The surface this nanobody covers on its target, a plasmid stabilization protein, is mostly helical, with a stretch of strand alongside. It mixes hydrophobic side chains with acidic and basic ones, and the starting binder meets it mainly through two loops, CDR2 and CDR3.

The target sequence: MTHRVVFSEAAEKDLLDLLIYLVPQAGERIARAYVDRLIDYCSDFDTFPERGTRHDDVRPGLRTVGYRRRATIAFTIKDKTVTIVRIFHGGRDVILSDEDDAF

The starting nanobody: QLQLVESGGGLVQPGGSLRLSCEASGSIFSDYAMAWYRQAPGKQRELVAWITIHSLTYYADSVKGRFTISRDNAKNTVYLQMNSLRPEDTAIYYCAANRGIRFSKPDHWGKGTPVTVSS

Backbone model:
């Protein structure tokens, strides 16, 4: 049985901010395609979602996985739902707070 | 299946304004990101504006500051307010949607509403 993949508001903002950052560097077409491929990659967590590295010391149930050595996807799995919590691009630290509204 | 119906297109003089509407039915509207695309004669269809399920917005550079996308989930409707219209804005405008979040490859399309900006 597949999981449902959802994006938190924070992850959605991370993706929009990435798009805005990439457009001047690569043009709209390439930037949109890159962000869409990243979204497609996250959406594939609907099967075999128990991947990546566990970070229970940061937040219970938290996992991260890399994307093409350029991004870190932070997510949780609960009740057959995979929640994409944050998307960090450019090697930013995985730092989460209780104020993240996806939870 | 999500159905999208555009309205509000027409003929307008340069500098004028139009408001496009797109009414959705047949699915849960609040689960969908919504977009406006346009296609001018002889050109490829291009993204104009995007609004996410959390109402974050994105605009093509050519329309920033002139166009505003908005949504009303209670009315299952997305809007495009077009101000300071120019002849190069002449196109068929399409409402589009994707379930969840996506910045290209809409799964659902309206039939389009024509907009002509001409003196």

All structures and binding effects here are computed predictions, not measurements. Each round makes one or two swaps in the baseline, the best design so far. Residues are numbered sequentially along each chain, without an antibody numbering scheme.

## Round 1: Ile101 and Phe103

The binder gets lysine in place of Ile101 and arginine in place of Phe103. Together, the original CDR3 residues cover the target's Phe7, Leu15, Leu16, Leu19, Val35 and Ile39. Should we expect these swaps to leave binding intact, or change it?

Change it, much for the worse, in the prediction. The variant has no reliable modelled pose, probably because two charges are costly to bury against a hydrophobic patch.

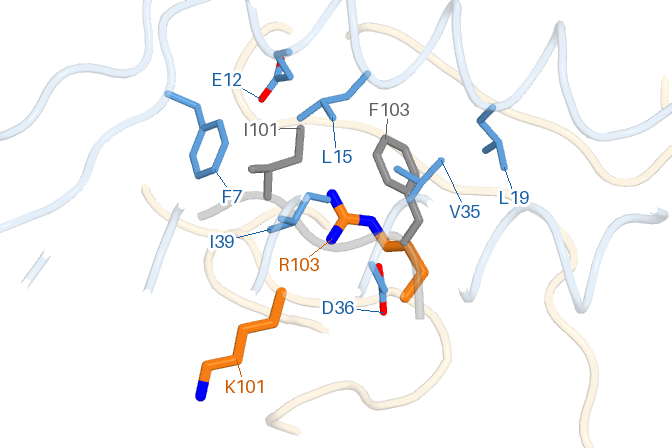
Lys101 and Arg103, laid onto the baseline's pose near target Phe7, Leu15 and Ile39, with old side chains gray, new ones orange and target residues blue. The close-ups each come from a single predicted structure, whose polar contacts are dashed; the description keeps to bonds found in a majority of the models.

## Round 2: Tyr58 and Arg102

Next come aspartate in place of Tyr58, which rests on target Leu16 and Ile20, and serine in place of Arg102, which forms a salt bridge with target Asp40. Would you keep this variant or drop it?

Drop it; predicted binding suffers. No trustworthy pose emerges. Aspartate seems a poor partner for two aliphatic side chains, though either swap could contribute.

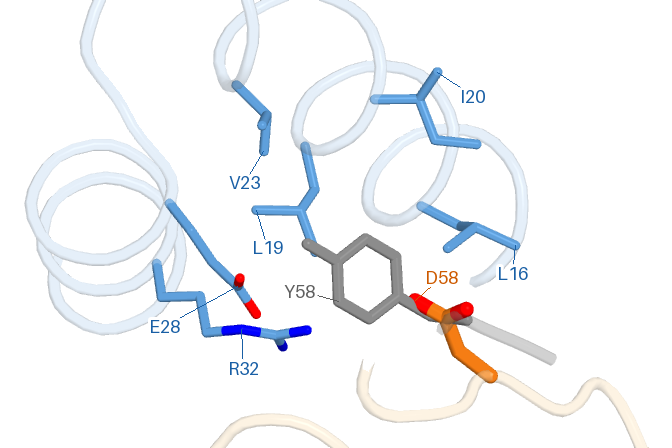
Aspartate in place of Tyr58, with target Leu16, Leu19 and Ile20.

## Round 3: Arg102

Does tyrosine in place of Arg102, the partner of target Asp40, improve binding, or is it a liability?

Neither; it is predicted to be about neutral, and the baseline stays. The tyrosine hydrogen-bonds to Asp40 and also lies against target Asp36 and Ile39, which may make up for the missing salt bridge.

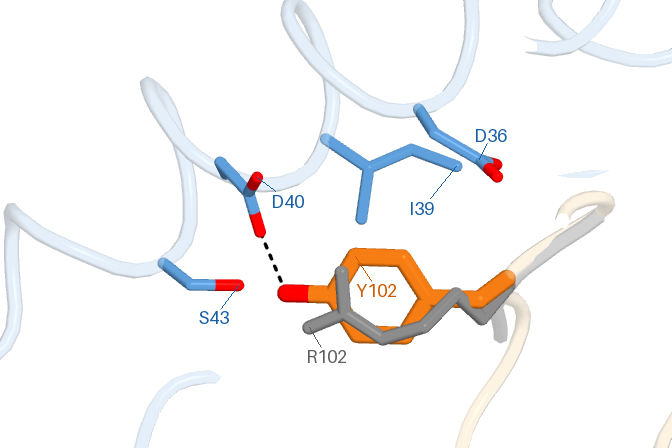
Tyrosine in place of Arg102, with target Asp36, Ile39 and Asp40.

## Round 4: Thr52 and Leu56

CDR2 takes serine in place of Thr52, which touches and hydrogen-bonds to target Glu12, and proline in place of Leu56, which leans on target Glu12 and Lys13. Is the interaction likely to be reinforced?

No, it is predicted to be undermined. Ser52 keeps the hydrogen bond, but Pro56 meets only target Glu9. Proline's short, rigid ring may be unable to span the helix surface as leucine does.

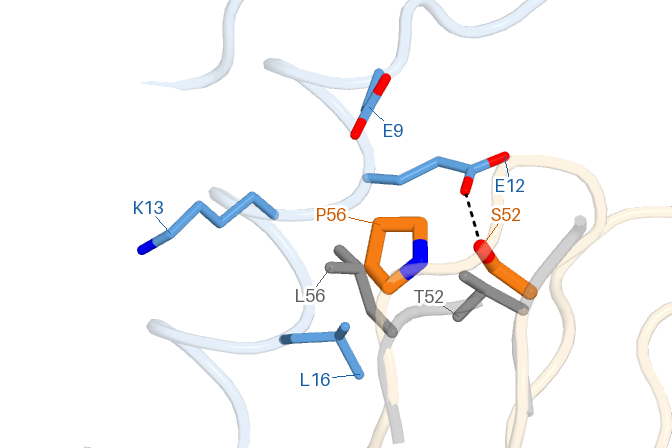
Serine in place of Thr52 and proline in place of Leu56, with target Glu9, Glu12 and Lys13.

## Round 5: Gly100

Here CDR3 has leucine in place of Gly100, which makes no lasting contact with the target. Relative to the baseline, is this a tighter or a looser binder?

Tighter, by prediction, and it becomes the baseline. Leu100 only grazes target Ser43, while the binder's His54 gains contact with target Ser8, and its Phe103 with target Arg32. So light a touch hardly explains the gain; replacing a flexible glycine may steady the loop.

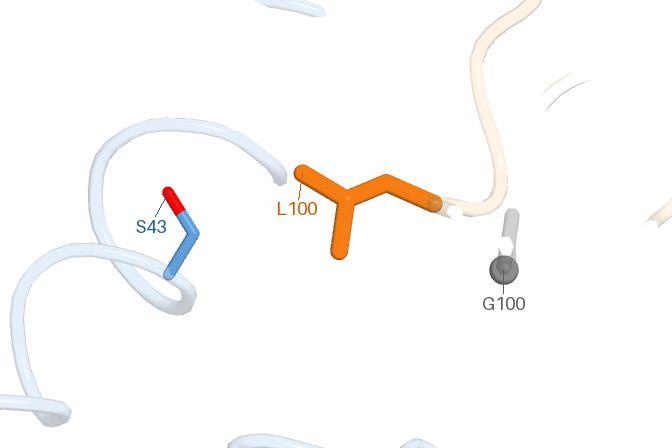
Leucine in place of Gly100, with target Ser43.

## Round 6: Asp31 and Leu56

This variant has tyrosine in place of Asp31, a CDR1 residue salt-bridged to target Arg4, and valine in place of Leu56, which now touches target Glu12, Lys13 and Leu16. Should we expect binding to hold or change?

It changes for the worse in the model. Tyr31 finds no steady partner, and the shorter Val56 no longer reaches Glu12. Either loss could be responsible.

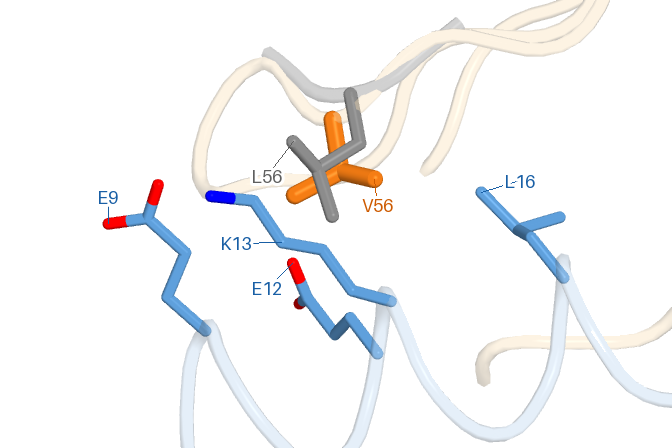
Valine in place of Leu56, with target Glu12, Lys13 and Leu16.

## Round 7: Thr52 and Lys105

Serine in place of Thr52, beside target Glu12, returns with arginine in place of Lys105, a CDR3 residue with no stable target contact. Would you keep the pair or drop it?

Keep it; predicted binding improves, and both swaps join the baseline. Ser52 still hydrogen-bonds to Glu12, and Arg105 forms a salt bridge with target Asp40. Framework Asp61 also gains a backbone hydrogen bond with target Glu28. The new bridge may help, though neither swap is tested alone. Serine's presence here points to proline as the likelier problem in round 4.

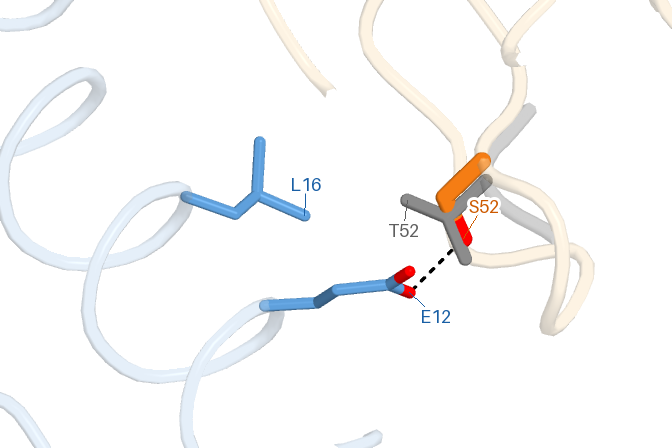
Serine in place of Thr52, with target Glu12 and Leu16.

## Round 8: Leu56 and Arg105

Now we have aspartate in place of Leu56, which sits against target Glu12 and Lys13, and tyrosine in place of Arg105, which pairs with target Asp40. Does this improve binding, or is it a liability?

It is a large predicted liability, leaving no dependable pose. Plausibly, Asp56 repels Glu12 while the uncharged Tyr105 gives up the salt bridge.

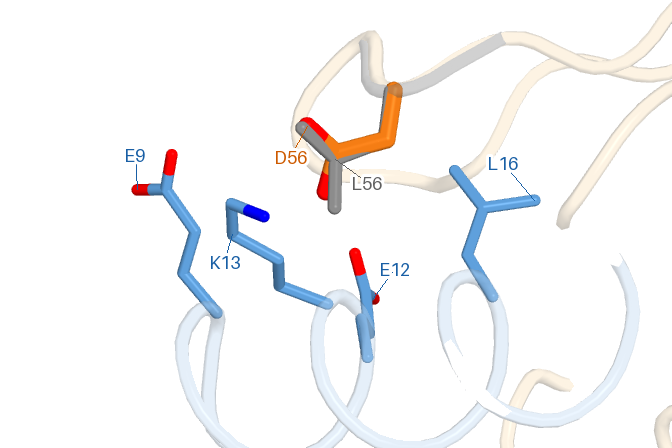
Aspartate in place of Leu56, laid onto the baseline's pose near target Glu12 and Lys13.

## Round 9: Ser52

Is the interaction likely to be reinforced by phenylalanine in place of Ser52, which hydrogen-bonds to target Glu12?

No, the model has it weakened. The ring just brushes target Glu12 and Leu16, and this position loses its hydrogen bond. A small hydroxyl side chain appears to suit the glutamate better than a bulky aromatic.

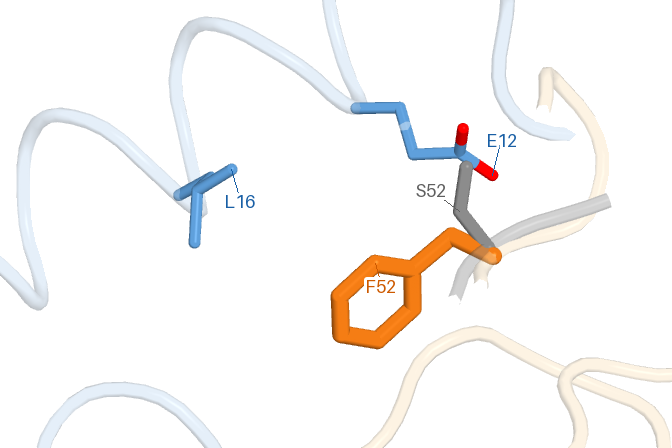
Phenylalanine in place of Ser52, with target Glu12 and Leu16.

## Round 10: Asn98 and Ile101

CDR3 receives serine in place of Asn98, which has no regular target partner, and proline in place of Ile101, which contacts target Phe7, Glu12, Leu15 and Ile39. Is this binder tighter or looser than the baseline?

Tighter, as computed, so both swaps carry forward. Ser98 still has no partner, and Pro101 keeps only Phe7 and Ile39. The contacts don't explain the gain. Proline might hold the loop in a shape that fits, but the serine could matter too.

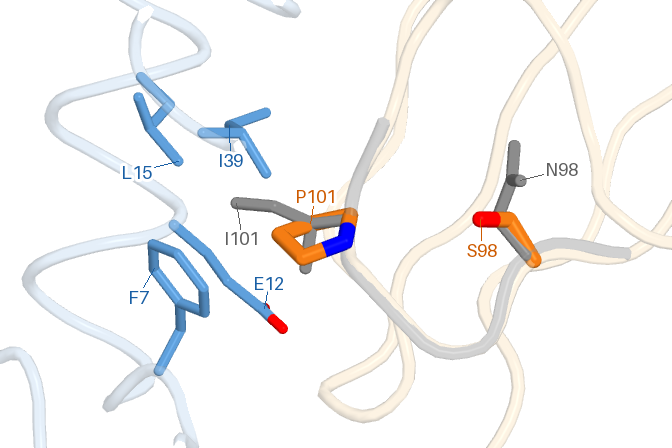
Serine in place of Asn98 and proline in place of Ile101, with target Phe7 and Ile39.

## Round 11: Leu100

The binder's Leu100 now rests on target Phe7 and Ile39. Should we expect methionine in place of Leu100 to leave binding intact, or change it?

Leave it intact, the prediction says, and leucine stays. Methionine keeps both contacts and adds target Val5 and Ser43, so the extra reach seems to buy little.

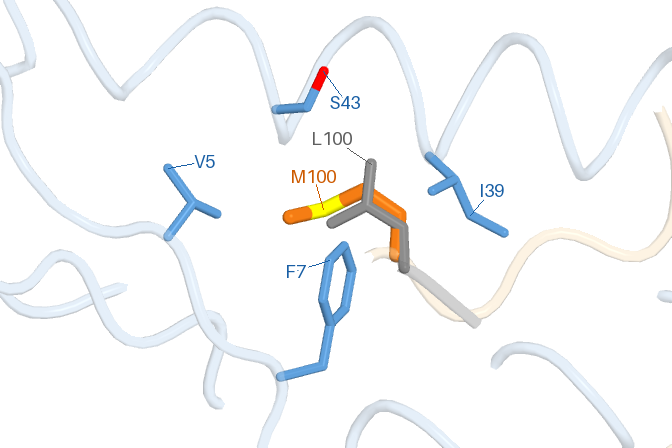
Methionine in place of Leu100, with target Val5, Phe7, Ile39 and Ser43.

## Round 12: Tyr58 and Pro101

Take asparagine in place of Tyr58, which covers target Leu16, Leu19 and Ile20, and leucine in place of Pro101, which meets target Phe7 and Ile39. Would you keep this one or drop it?

Drop it; predicted binding suffers badly. Asn58 retains only Leu16, Leu101 touches only target Glu12, and the binder's Phe103 loses Leu16. The likely cost is thinner hydrophobic packing in both loops at once.

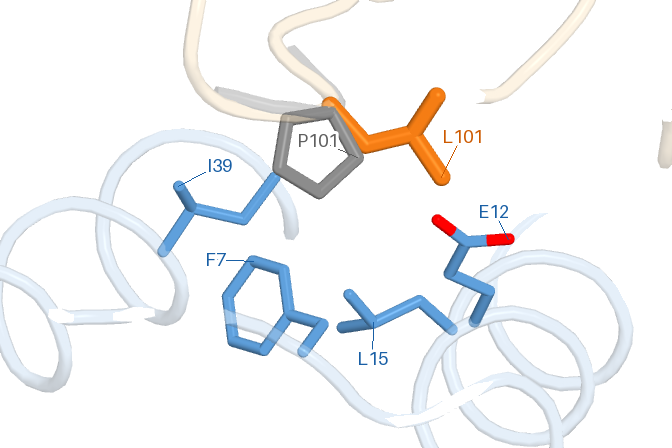
Leucine in place of Pro101, with target Phe7, Glu12 and Ile39.

## Round 13: His54 and Thr57

In CDR2, His54 nestles among Ser8, Glu9, Glu12 and Phe103, all on the target, and hydrogen-bonds to Glu12. Nearby Thr57 skims target Leu16. Does leucine in place of His54, with methionine in place of Thr57, improve binding, or is it a liability?

It is a severe liability in the model. Leu54 contacts only Glu9, while Met57 skims Leu16 as before. That makes the lost histidine contacts the likelier cause.

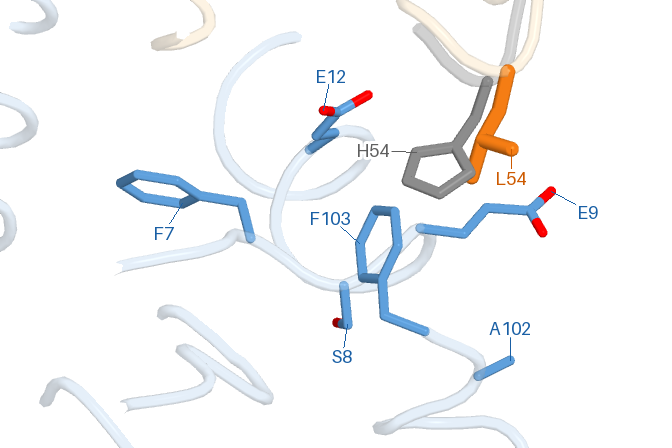
Leucine in place of His54, with the target's Ser8, Glu9, Glu12 and Phe103.

## Round 14: His54

The only swap is lysine in place of His54, putting a positive charge where histidine meets target Glu9 and Glu12. Is that likely to reinforce the interaction?

No, it is predicted to undermine it greatly. Lysine touches Glu9 and hydrogen-bonds to the backbone of the target's Phe103, but neither it nor binder Ser52 bonds to Glu12. The site seems to need histidine's shape and hydrogen-bond geometry, which charge alone cannot supply.

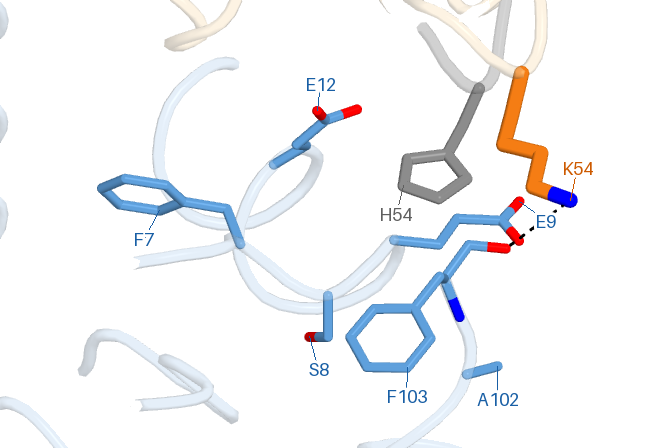
Lysine in place of His54, with the target's Glu9, Glu12 and Phe103.

## Round 15: Arg102 and Ser104

This round puts serine in place of Arg102, which touches target Asp36 and bridges to Asp40, and threonine in place of Ser104, which hydrogen-bonds with target Arg32 and Asp36. Is the result tighter or looser than the baseline?

Neither; computed affinity roughly matches, and the baseline stands. Both new residues hydrogen-bond to Asp36, perhaps offsetting the lost bridge. Tolerance of Ser102 here suggests that Asp58 is the larger problem in round 2.

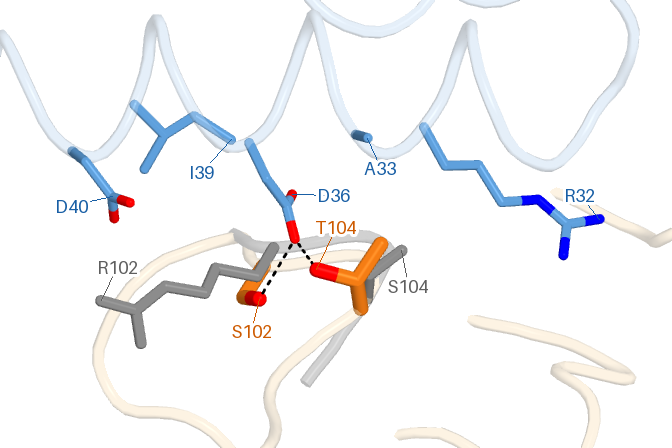
Serine in place of Arg102 and threonine in place of Ser104, with target Arg32, Asp36 and Asp40.

## Round 16: Ser104 and Arg105

Consider asparagine in place of Ser104, bonded to target Arg32 and Asp36, and lysine in place of Arg105, paired with target Asp40. Should we expect binding to stay intact or shift?

It stays about the same in the model, and neither swap is kept. Asn104 reproduces the hydrogen bonds and Lys105 the salt bridge. In this setting, either positive side chain appears to serve.

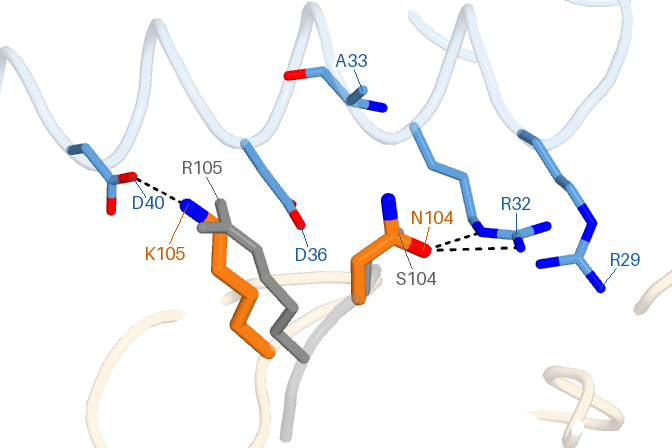
Asparagine in place of Ser104 and lysine in place of Arg105, with target Arg32, Asp36 and Asp40.

## Round 17: Arg99 and Leu100

CDR3 gets tyrosine in place of Arg99, which lies near the target's similarly charged Arg4, and tyrosine in place of Leu100, which touches target Phe7 and Ile39. Keep it or drop it?

Either way; predicted binding hardly shifts, so the baseline remains. Tyr99 hydrogen-bonds to Arg4, and Tyr100 adds target Val5 and Ser43. However, the binder's Trp50 and Phe103 both lose target Leu16, so gains and losses may cancel.

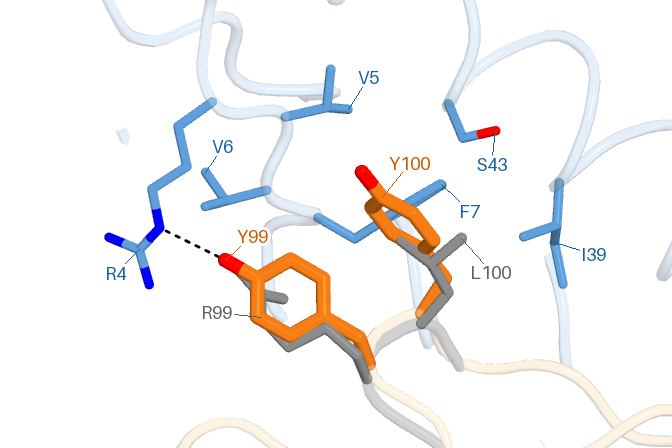
Tyrosines in place of Arg99 and Leu100, with target Arg4, Val5, Phe7 and Ile39.

## Round 18: Pro101 and Phe103

The binder has alanine in place of Pro101, which meets target Phe7 and Ile39, and valine in place of its Phe103, which lies against target Leu16, Leu19, Arg32 and Val35. Is this an improvement or a liability?

A liability, by prediction. Ala101 makes only glancing contacts. Val103 preserves the backbone hydrogen bonds with target Arg32 and Asp36 but packs against Arg32 alone. The smaller side chains probably leave the hydrophobic patch underfilled.

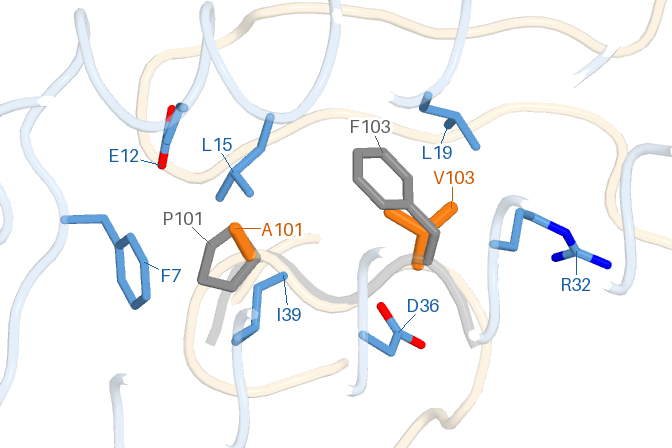
Alanine in place of Pro101 and valine in place of binder Phe103, with target Leu19, Arg32 and Ile39.

## The best of the series

The round 10 variant ranks highest, with predicted binding far better than the start's. It differs from the start by Ser52, Ser98, Leu100, Pro101 and Arg105, and its interface is modelled with confidence.

Its sequence: QLQLVESGGGLVQPGGSLRLSCEASGSIFSDYAMAWYRQAPGKQRELVAWISIHSLTYYADSVKGRFTISRDNAKNTVYLQMNSLRPEDTAIYYCAASRLPRFSRPDHWGKGTPVTVSS

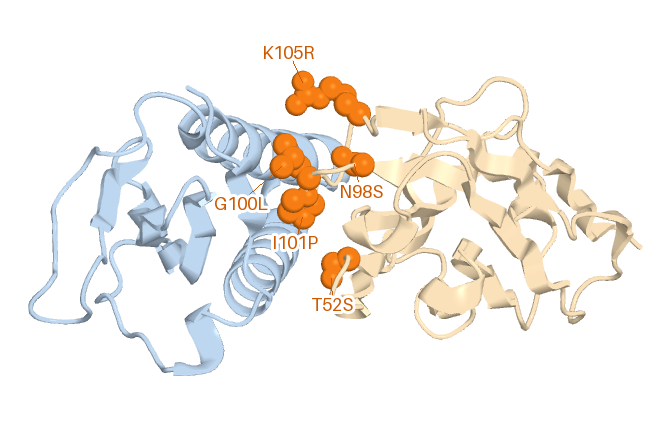
The final complex, with the target pale blue, the binder pale orange and side chains that differ from the start as orange spheres.

## What this target wants

The predictions favor hydrophobic cover from both loops: the binder's aromatic Tyr58 and Phe103 over target Leu16 and Leu19, and its Leu100 and Pro101 against target Phe7 and Ile39. Position 100 does better with leucine than glycine and also accepts methionine or tyrosine. Variants with charges at binder positions 58, 101 or 103, or smaller replacements for the two aromatics, fare worse, though always as paired swaps.

Around target Glu12, the preference is for histidine at 54, a small hydroxyl side chain at 52 and leucine at 56. The predictions argue against replacing that histidine, adding bulk at 52, or putting a shorter or acidic residue at 56.

Near target Arg32, Asp36 and Asp40 there is more freedom. Binder positions 102 and 104 accept several hydrogen-bonding side chains, and the favored designs have a positive residue at 105 paired with Asp40.